Side-chain changes in a nanobody designed against the slr1659 superfamily regulator

The target was the slr1659 superfamily regulator from Nannocystis sp., or possibly one domain of it.

Target sequence: MEVRETEAVVRFSPETATVYFSGALRLANVKAYDNVAKLLHAAAAQVGEQPLVLDFKELKFLNSSGITALSLFVVGARKAGKPQLKLVGSKATAWQQKSLANFQMLWKEVPLVIE

Starting nanobody, numbered sequentially along the chain: QVQLQESGGGLVQAGGSLRLSCAASGGTSGIIYMAWFRQAPGKAREFAAGIFPLVKTLDYEDSVKGRFTISRDNAKNTMYLQMNSLKPEDTAVYYCAALVMFFLGIPEAQIDQKYWGKGTQVTVSS

Computed backbone of the complex, before any changes:
């Protein structure tokens, strides 16, 4: 499964139970992220009891509407009690550690790994 | 910079109601999420209720569902927590929190993205 935008790709790999974000996500509003949200929900359904990994290592930019869309997905997973989530960021992208940790305000127990 | 000011706390008997307010000022246009957290004596600060202002989606901790209602007046930049059917176990300091929008990919050091109020005491007596 994948969503291709002009400057970004969001791809789910069932083999790694991972959604990979790459490029720059700057769609106009939260509704414009509906295809990304659909991919996230479909990936969540496919992993079943496995943790779903959200890998941001290749993501260069994410706007406020994108942050909102991802935050809604995280809250939804917390409310449903599934899937378990894991966030992965890059050491090479210093702002990611701080920004990704903010998702722990939404779900305290979500692991964050910086590689 | 966002500043958050809570009000409306106090002493109330079990079964009573209170309405908390959180007024946001400063650079408020970037707020993507606001929430109430509470800290009971001797316990960690825990989530109670939250709202995504852009899409008006509401989020509640299970123990408060049906009793608490979160809302926001966008024109006043004020979030409210209507607390009904209060129980002694709701006794806590209630903190307003805001998550401010932050464009990922900015190369310079970033300003704080999480903001907290000073808290307001809610005490529910039997």
């Amino acid at each position: 499964m994948e969503v291709r935008e002009t400057e970004a790709v969001v791809r789910f790999s069932p083999e790694t139970a991972t959604v990979y974000f790459s490029g720059a996500l700057r769609l106009a509003n939260v509704k414009a992220y509906d295809n990304v949200a659909k991919l996230l929900h479909a990936a969540a359904a496919q992993v079943g009891e496995q943790p779903l990994v959200l890998d941001f290592k290749e993501l260069k930019f994410l706007n406020s509407s994108g942050i909102t869309a991802l935050s809604l997905f995280v809250v939804g997973a917390r409310k449903a009690g599934k899937p378990q989530l894991k966030l992965v960021g890059s050491k090479a992208t210093a702002w990611q550690q701080k920004s990704l940790a903010n998702f722990q305000m939404l779900w305290k127990e979500v692991p964050l790994v910086i590689e | 910079q966002v500043q958050l000011q809570e009000s409306g706390g106090g002493l109330v008997q079990a079964g009573g109601s209170l309405r908390l307010s959180c007024a946001a000022s400063g650079g408020t246009s970037g707020i993507i999420y606001m929430a109430w957290f509470r800290q009971a004596p001797g316990k960690a600060r825990e989530f109670a209720a939250g709202i995504f202002p852009l899409v008006k989606t509401l989020d509640y901790e299970d123990s408060v569902k049906g009793r608490f209602t979160i809302s926001r007046d966008n024109a006043k930049n004020t979030m409210y927590l209507q607390m009904n059917s209060l129980k002694p176990e709701d006794t806590a300091v209630y903190y307003c929190a805001a998550l401010v929008m932050f464009f990922l990919g900015i190369p310079e050091a970033q300003i704080d993205q999480k903001y907290w109020g000073k808290g307001t005491q809610v005490t529910v007596s039997s």

Every structure and every effect on binding described here came from computation, not from an experiment.

The first round made the change Phe52→Ile in the nanobody's CDR2, and the design ranked far lower. The phenylalanine had rested against Ser71, Leu72 and Val75 on a target helix, whereas the isoleucine variant could not be placed reliably. Both side chains are hydrophobic, so the ring's broad, flat shape probably mattered.

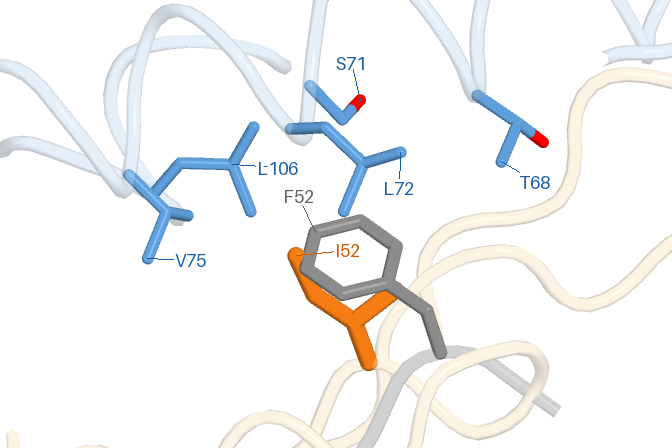
Phe52→Ile near target Ser71, Leu72 and Val75, with the old side chain in gray, the new one in orange and target residues in blue. Only one of the repeated predictions is pictured each time, with dashes for its possible hydrogen bonds; the text counts only contacts that most of the models share.

Gln113→Glu, in CDR3, left predicted binding about the same. Hydrogen bonds to the target's Ser99 and Asn102 gave way to a salt bridge with its Lys98, while the nanobody's Phe103 and Trp116 lost contacts. The gains and losses may have cancelled, and the starting design remained the parent sequence.

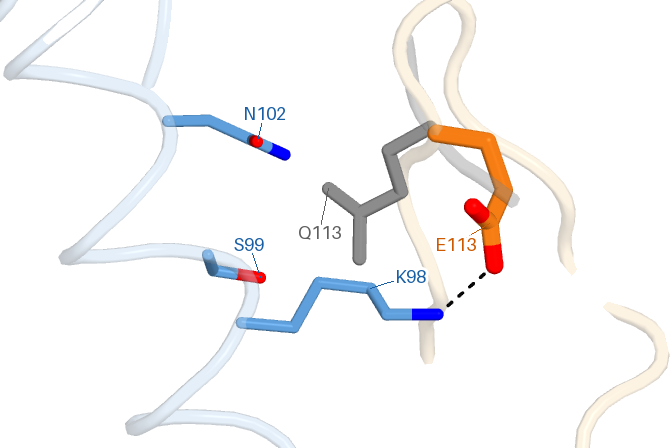
Gln113→Glu with target Lys98, Ser99 and Asn102.

With Met101→Trp, also in CDR3, the modelled interface improved. Methionine had only grazed the target's Ser64. Tryptophan lay against target Leu62, Asn63, Ser64, Ile67, Trp95 and Ser99, and hydrogen-bonded to the backbone of Leu62. Its large ring system, which carries an NH donor, seemed well suited to this partly polar spot where a loop meets helices. This design became the parent sequence.

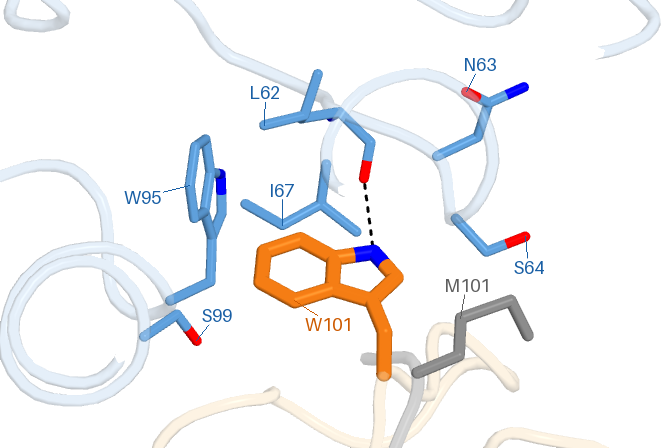
Met101→Trp among target Leu62, Asn63, Ser64, Ile67, Trp95 and Ser99.

Trp101→Leu sent computed binding sharply down. Leucine reached only the target's Ser64 and Ile67 and had no side-chain donor for the backbone of Leu62. A new hydrogen bond from the nanobody's Gln113 to target Lys98 did not compensate, suggesting that position 101 needed more than hydrophobicity.

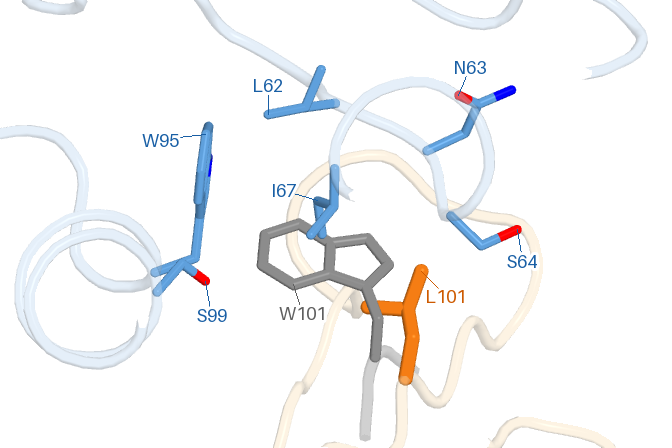
Trp101→Leu beside target Leu62, Ser64, Ile67 and Trp95.

The next round tried Leu99→His in CDR3, which ranked far below the parent sequence. The leucine had been in contact with the target's Asn102, but no trustworthy binding arrangement emerged with histidine. A rigid, polar ring may fit poorly there, though no new contacts were available to test that idea.

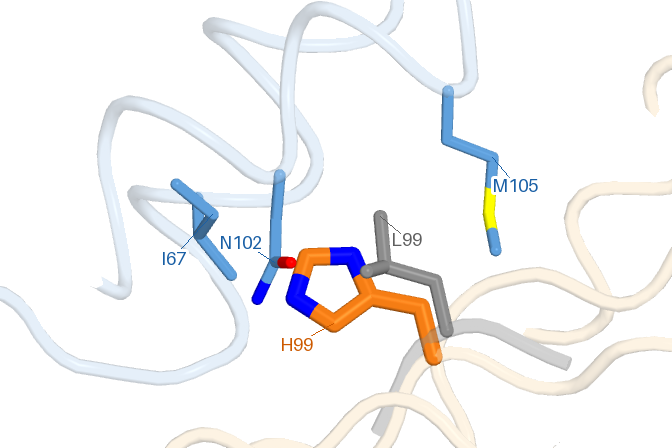
Leu99→His near target Ile67, Asn102 and Met105.

Computed binding held roughly steady with Thr57→Met in CDR2. The longer side chain kept threonine's contact with target Leu72 and extended to Val75, while the nanobody's Leu99 picked up target Met105. The extra hydrophobic contact brought no clear benefit, and the change was not kept.

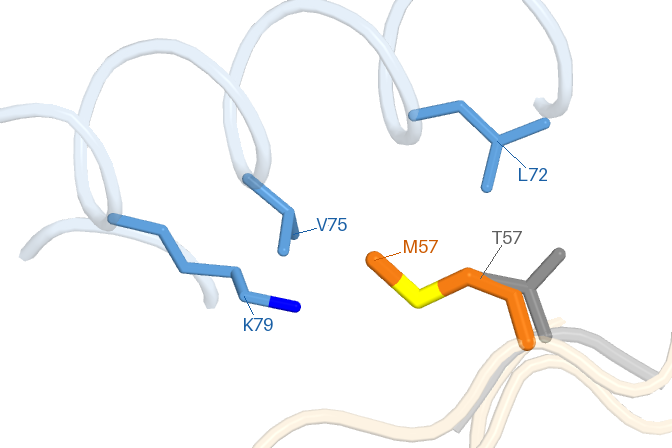
Thr57→Met with target Leu72, Val75 and Lys79.

Phe103→Val, in the nanobody's CDR3, also left the ranking essentially unchanged. Valine touched Phe61 in the target's loop just as phenylalanine had, so this contact apparently did not require a ring. The parent sequence kept its phenylalanine.

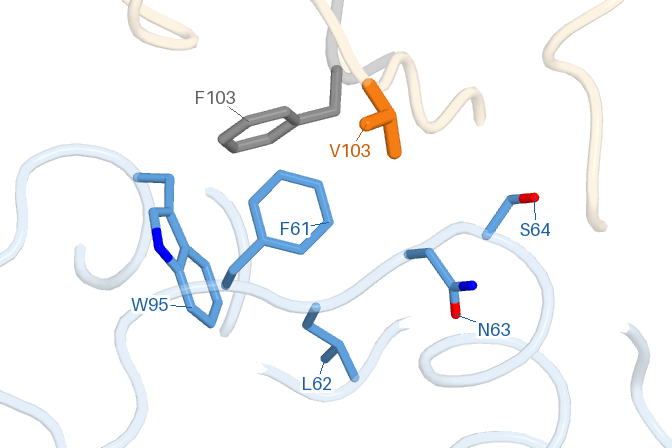
The nanobody's Phe103→Val beside target Phe61, Leu62 and Trp95.

Predicted binding was weaker with Trp101→Thr. The short side chain retained contact only with the target's Ser64 and lost the hydrogen bond to Leu62, again pointing to the value of tryptophan's reach and its ring NH. The contacts did not explain why threonine cost less than leucine had.

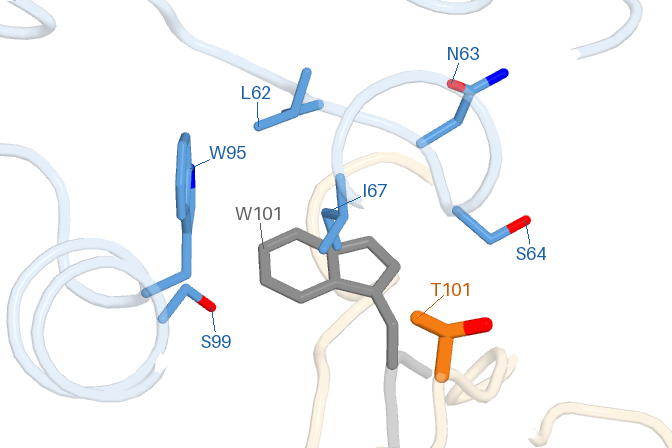
Trp101→Thr near target Leu62, Ser64, Ile67 and Trp95.

After Gln113→Tyr, the modelled interface deteriorated badly. In the parent sequence, the glutamine now only brushed the target's Lys98 and Asn102, yet tyrosine left the nanobody without a dependable placement. Since the similarly sized glutamate had been tolerated, the ring's bulk was a plausible cause.

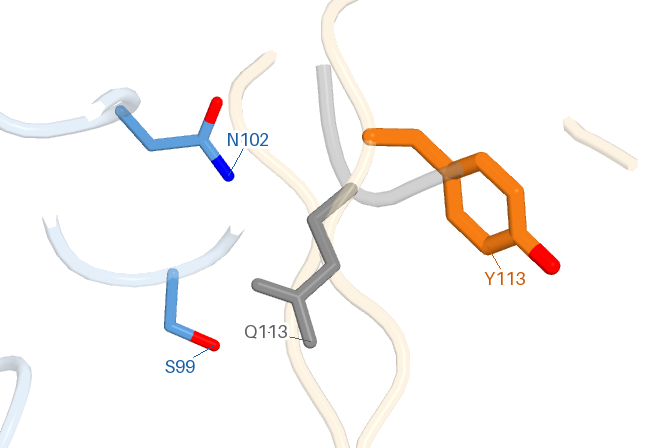
Gln113→Tyr with target Ser99 and Asn102.

Thr57→Asp ranked lower. Aspartate kept the contact with target Leu72 and added a salt bridge to target Lys79. Threonine and methionine, both uncharged, had done about equally well here, so the cost of holding a charge against a leucine may have outweighed the new ion pair.

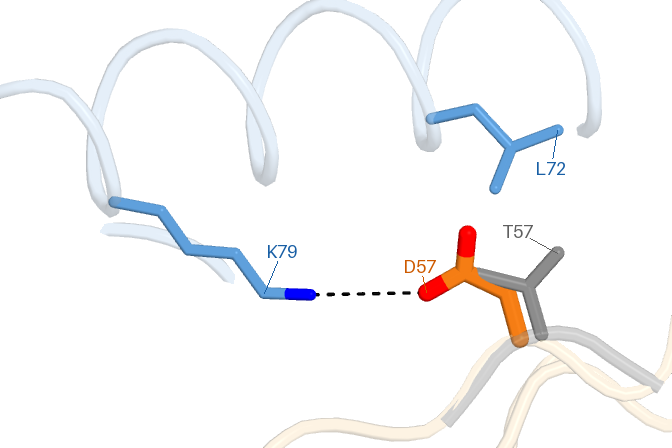
Thr57→Asp with target Leu72 and Lys79.

Asp112→Leu, in CDR3, made predicted binding stronger. The aspartate, which had formed a salt bridge with target Lys98 in the starting design, hardly reached it in the parent sequence. Leucine settled against the target's Ile67, Ser99 and Phe103, and its backbone hydrogen-bonded to target Ser99 and Asn102. The gain probably came from trading an underused charge for a side chain that suited this largely hydrophobic patch.

Other contacts shifted as well. The nanobody's Ile32 reached target Ser64, and its Ala97 and Leu99 met target Met105, while its Trp101 gave up packing against target Leu62, Trp95 and Ser99. This design, carrying Trp101 and Leu112, became the parent sequence.

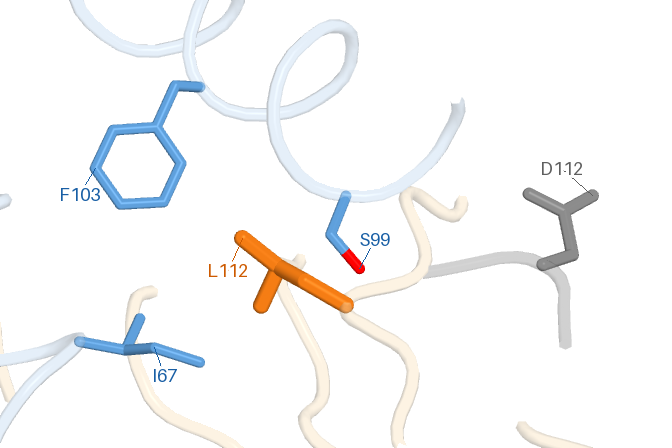
Asp112→Leu with target Ile67, Ser99 and Phe103, the old nanobody laid onto the new pose.

In CDR1, Ile32→Trp lowered computed binding by a wide margin. Isoleucine had fitted against the target's Ser64, Ile67 and Thr68. Tryptophan exchanged Ser64 for Ser71 and hydrogen-bonded to Thr68, but the nanobody's Tyr33 and Ala97 lost target Met105, and its Val55 lost target Val30. The large ring likely pushed neighbouring parts of the interface out of place.

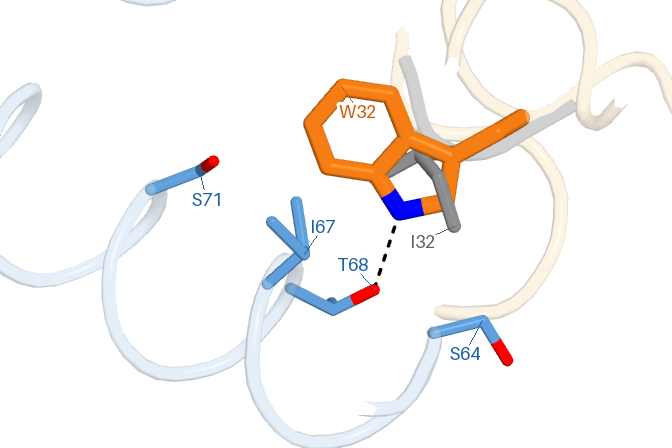
Ile32→Trp with target Ser64, Ile67, Thr68 and Ser71.

The design with Phe52→Ser ranked much lower. Where the ring had covered target Ser71, Leu72 and Val75, serine made only a glancing contact with Leu72, and the nanobody's Ile32, Val55 and Thr57 lost contacts too. Together with the isoleucine result, this suggested that the ring anchored CDR2 on the helix.

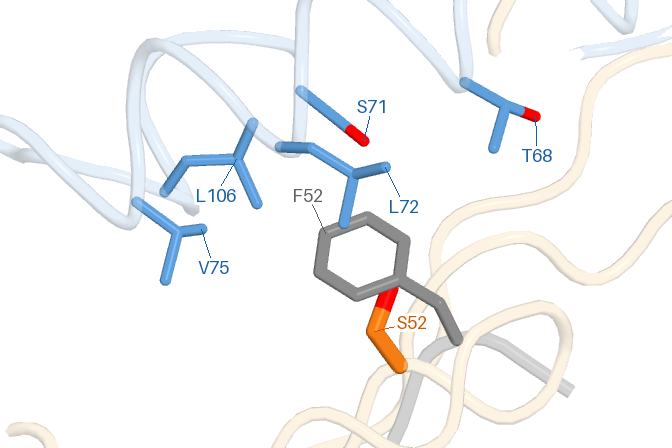
Phe52→Ser near target Ser71, Leu72 and Val75.

The modelled interface deteriorated with Gln110→Val in CDR3. Glutamine had hydrogen-bonded to the backbone of target Lys60 and Leu62 while lying against Phe61 and Trp95. Valine, which has no polar group for such bonds, touched target Asn63 and Ile67 instead. The nanobody's Trp101 also lost its hold on target Phe61 and Leu62, so the glutamine may have helped organise the contacts along this loop.

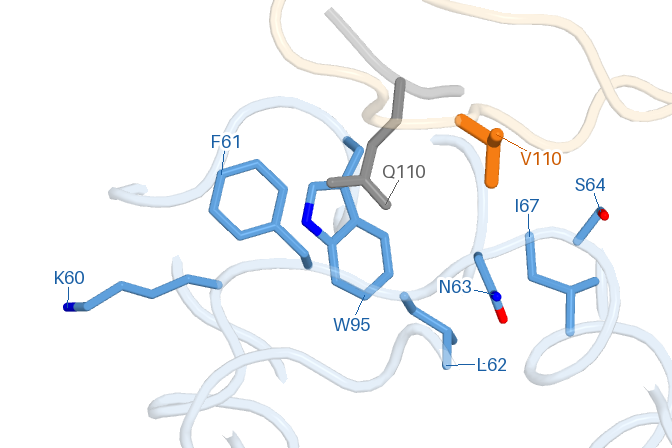
Gln110→Val beside the target's Lys60 to Asn63 loop, Ile67 and Trp95.

Gln110→Arg likewise gave weaker predicted binding. Arginine can donate hydrogen bonds, but it did not reproduce those to the loop backbone and only skimmed target Leu62, Trp95 and Ser99. The nanobody's Trp101 again lost target Phe61. Both replacements implied that the site favored a neutral amide of glutamine's length.

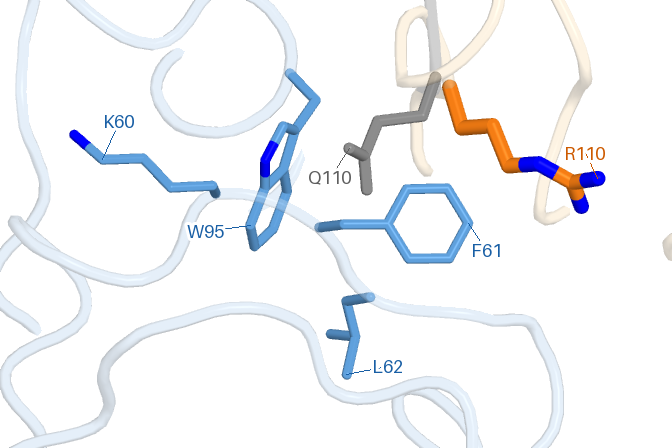
Gln110→Arg with target Lys60, Phe61, Leu62 and Trp95.

Val55→Met, in CDR2, made little difference to computed binding. Methionine preserved the contact with target Val30 and added Leu72. As at position 57, a longer hydrophobic side chain was accommodated without a clear gain, and the parent sequence stayed as it was.

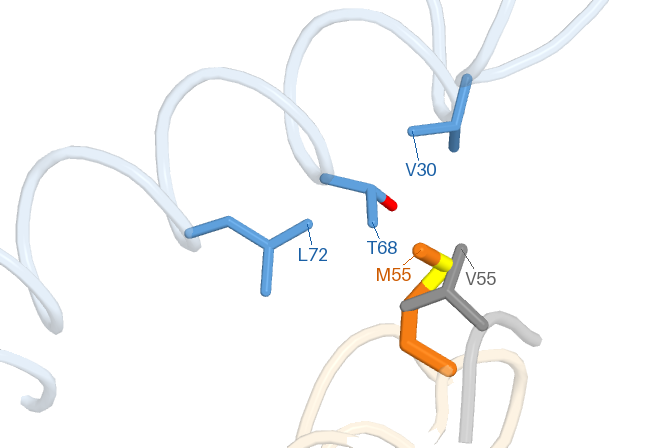
Val55→Met with target Val30, Thr68 and Leu72.

With Phe103→Leu in the nanobody, the ranking stayed about level. Leucine maintained the contact with target Phe61, as valine had, although the nanobody's Gln110 lost its hydrogen bond to target Lys60 and its Ile111 lost target Lys98. The position again seemed tolerant of different hydrophobic shapes, and the change was not carried forward.

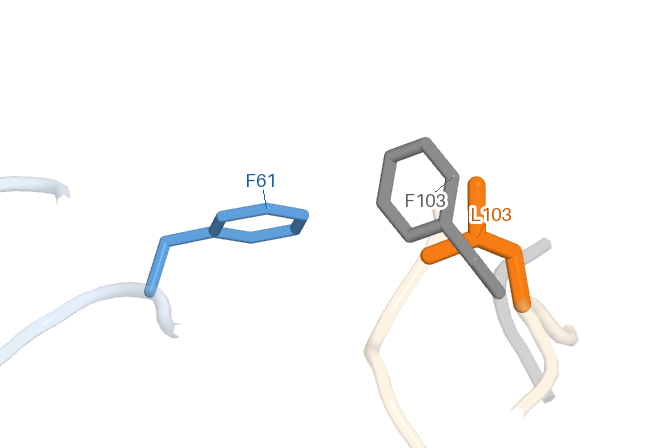
The nanobody's Phe103→Leu with target Phe61.

The best design overall combined Met101→Trp and Asp112→Leu. It ranked far higher than the starting nanobody, and its interface was predicted with confidence.

Final sequence: QVQLQESGGGLVQAGGSLRLSCAASGGTSGIIYMAWFRQAPGKAREFAAGIFPLVKTLDYEDSVKGRFTISRDNAKNTMYLQMNSLKPEDTAVYYCAALVWFFLGIPEAQILQKYWGKGTQVTVSS

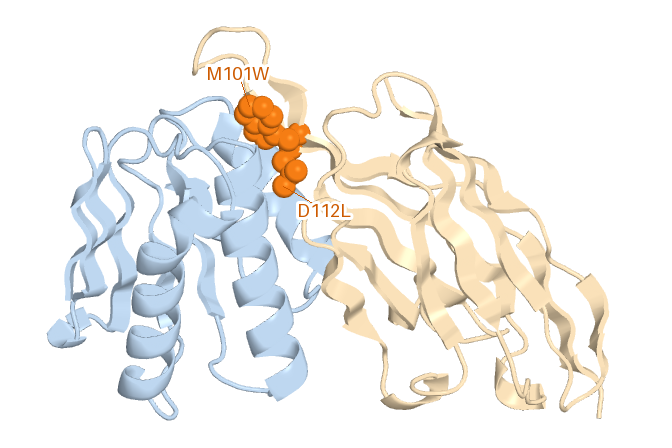
The final complex, with the target in pale blue, the nanobody in pale orange and the side chains that differ from the start as orange spheres.

For this target, the predictions favor hydrophobic side chains of the right shape on its helices, paired with hydrogen bonds to the backbone of its Lys60 to Asn63 loop. On the helices, they favor phenylalanine at nanobody position 52 over target Ser71, Leu72 and Val75, and a compact isoleucine at 32 against target Ser64, Ile67 and Thr68. Leucine is preferred at 99, beside target Asn102, Met105 and Leu106, and at 112, against target Ile67 and Phe103. At the loop, they favor tryptophan at 101 and glutamine at 110, each combining packing with hydrogen bonding.

The final model also had the nanobody's Tyr33, Phe37, Lys114 and Trp116 around target Met105, and its Asp59 in salt bridges with target Arg78 and Lys79, though none of these was varied. Nanobody positions 55, 57 and 103 accepted the other hydrophobic side chains tried, and 113 accepted glutamate, all without clear gain.

The predictions argue against bulky rings at nanobody positions 32 and 113, histidine at 99, smaller side chains at 52 and 101, valine or arginine at 110, and aspartate at 57 or 112. An added salt bridge or hydrogen bond was not enough to raise predicted binding when it put a charge beside a hydrophobic surface or came at the expense of neighbouring contacts.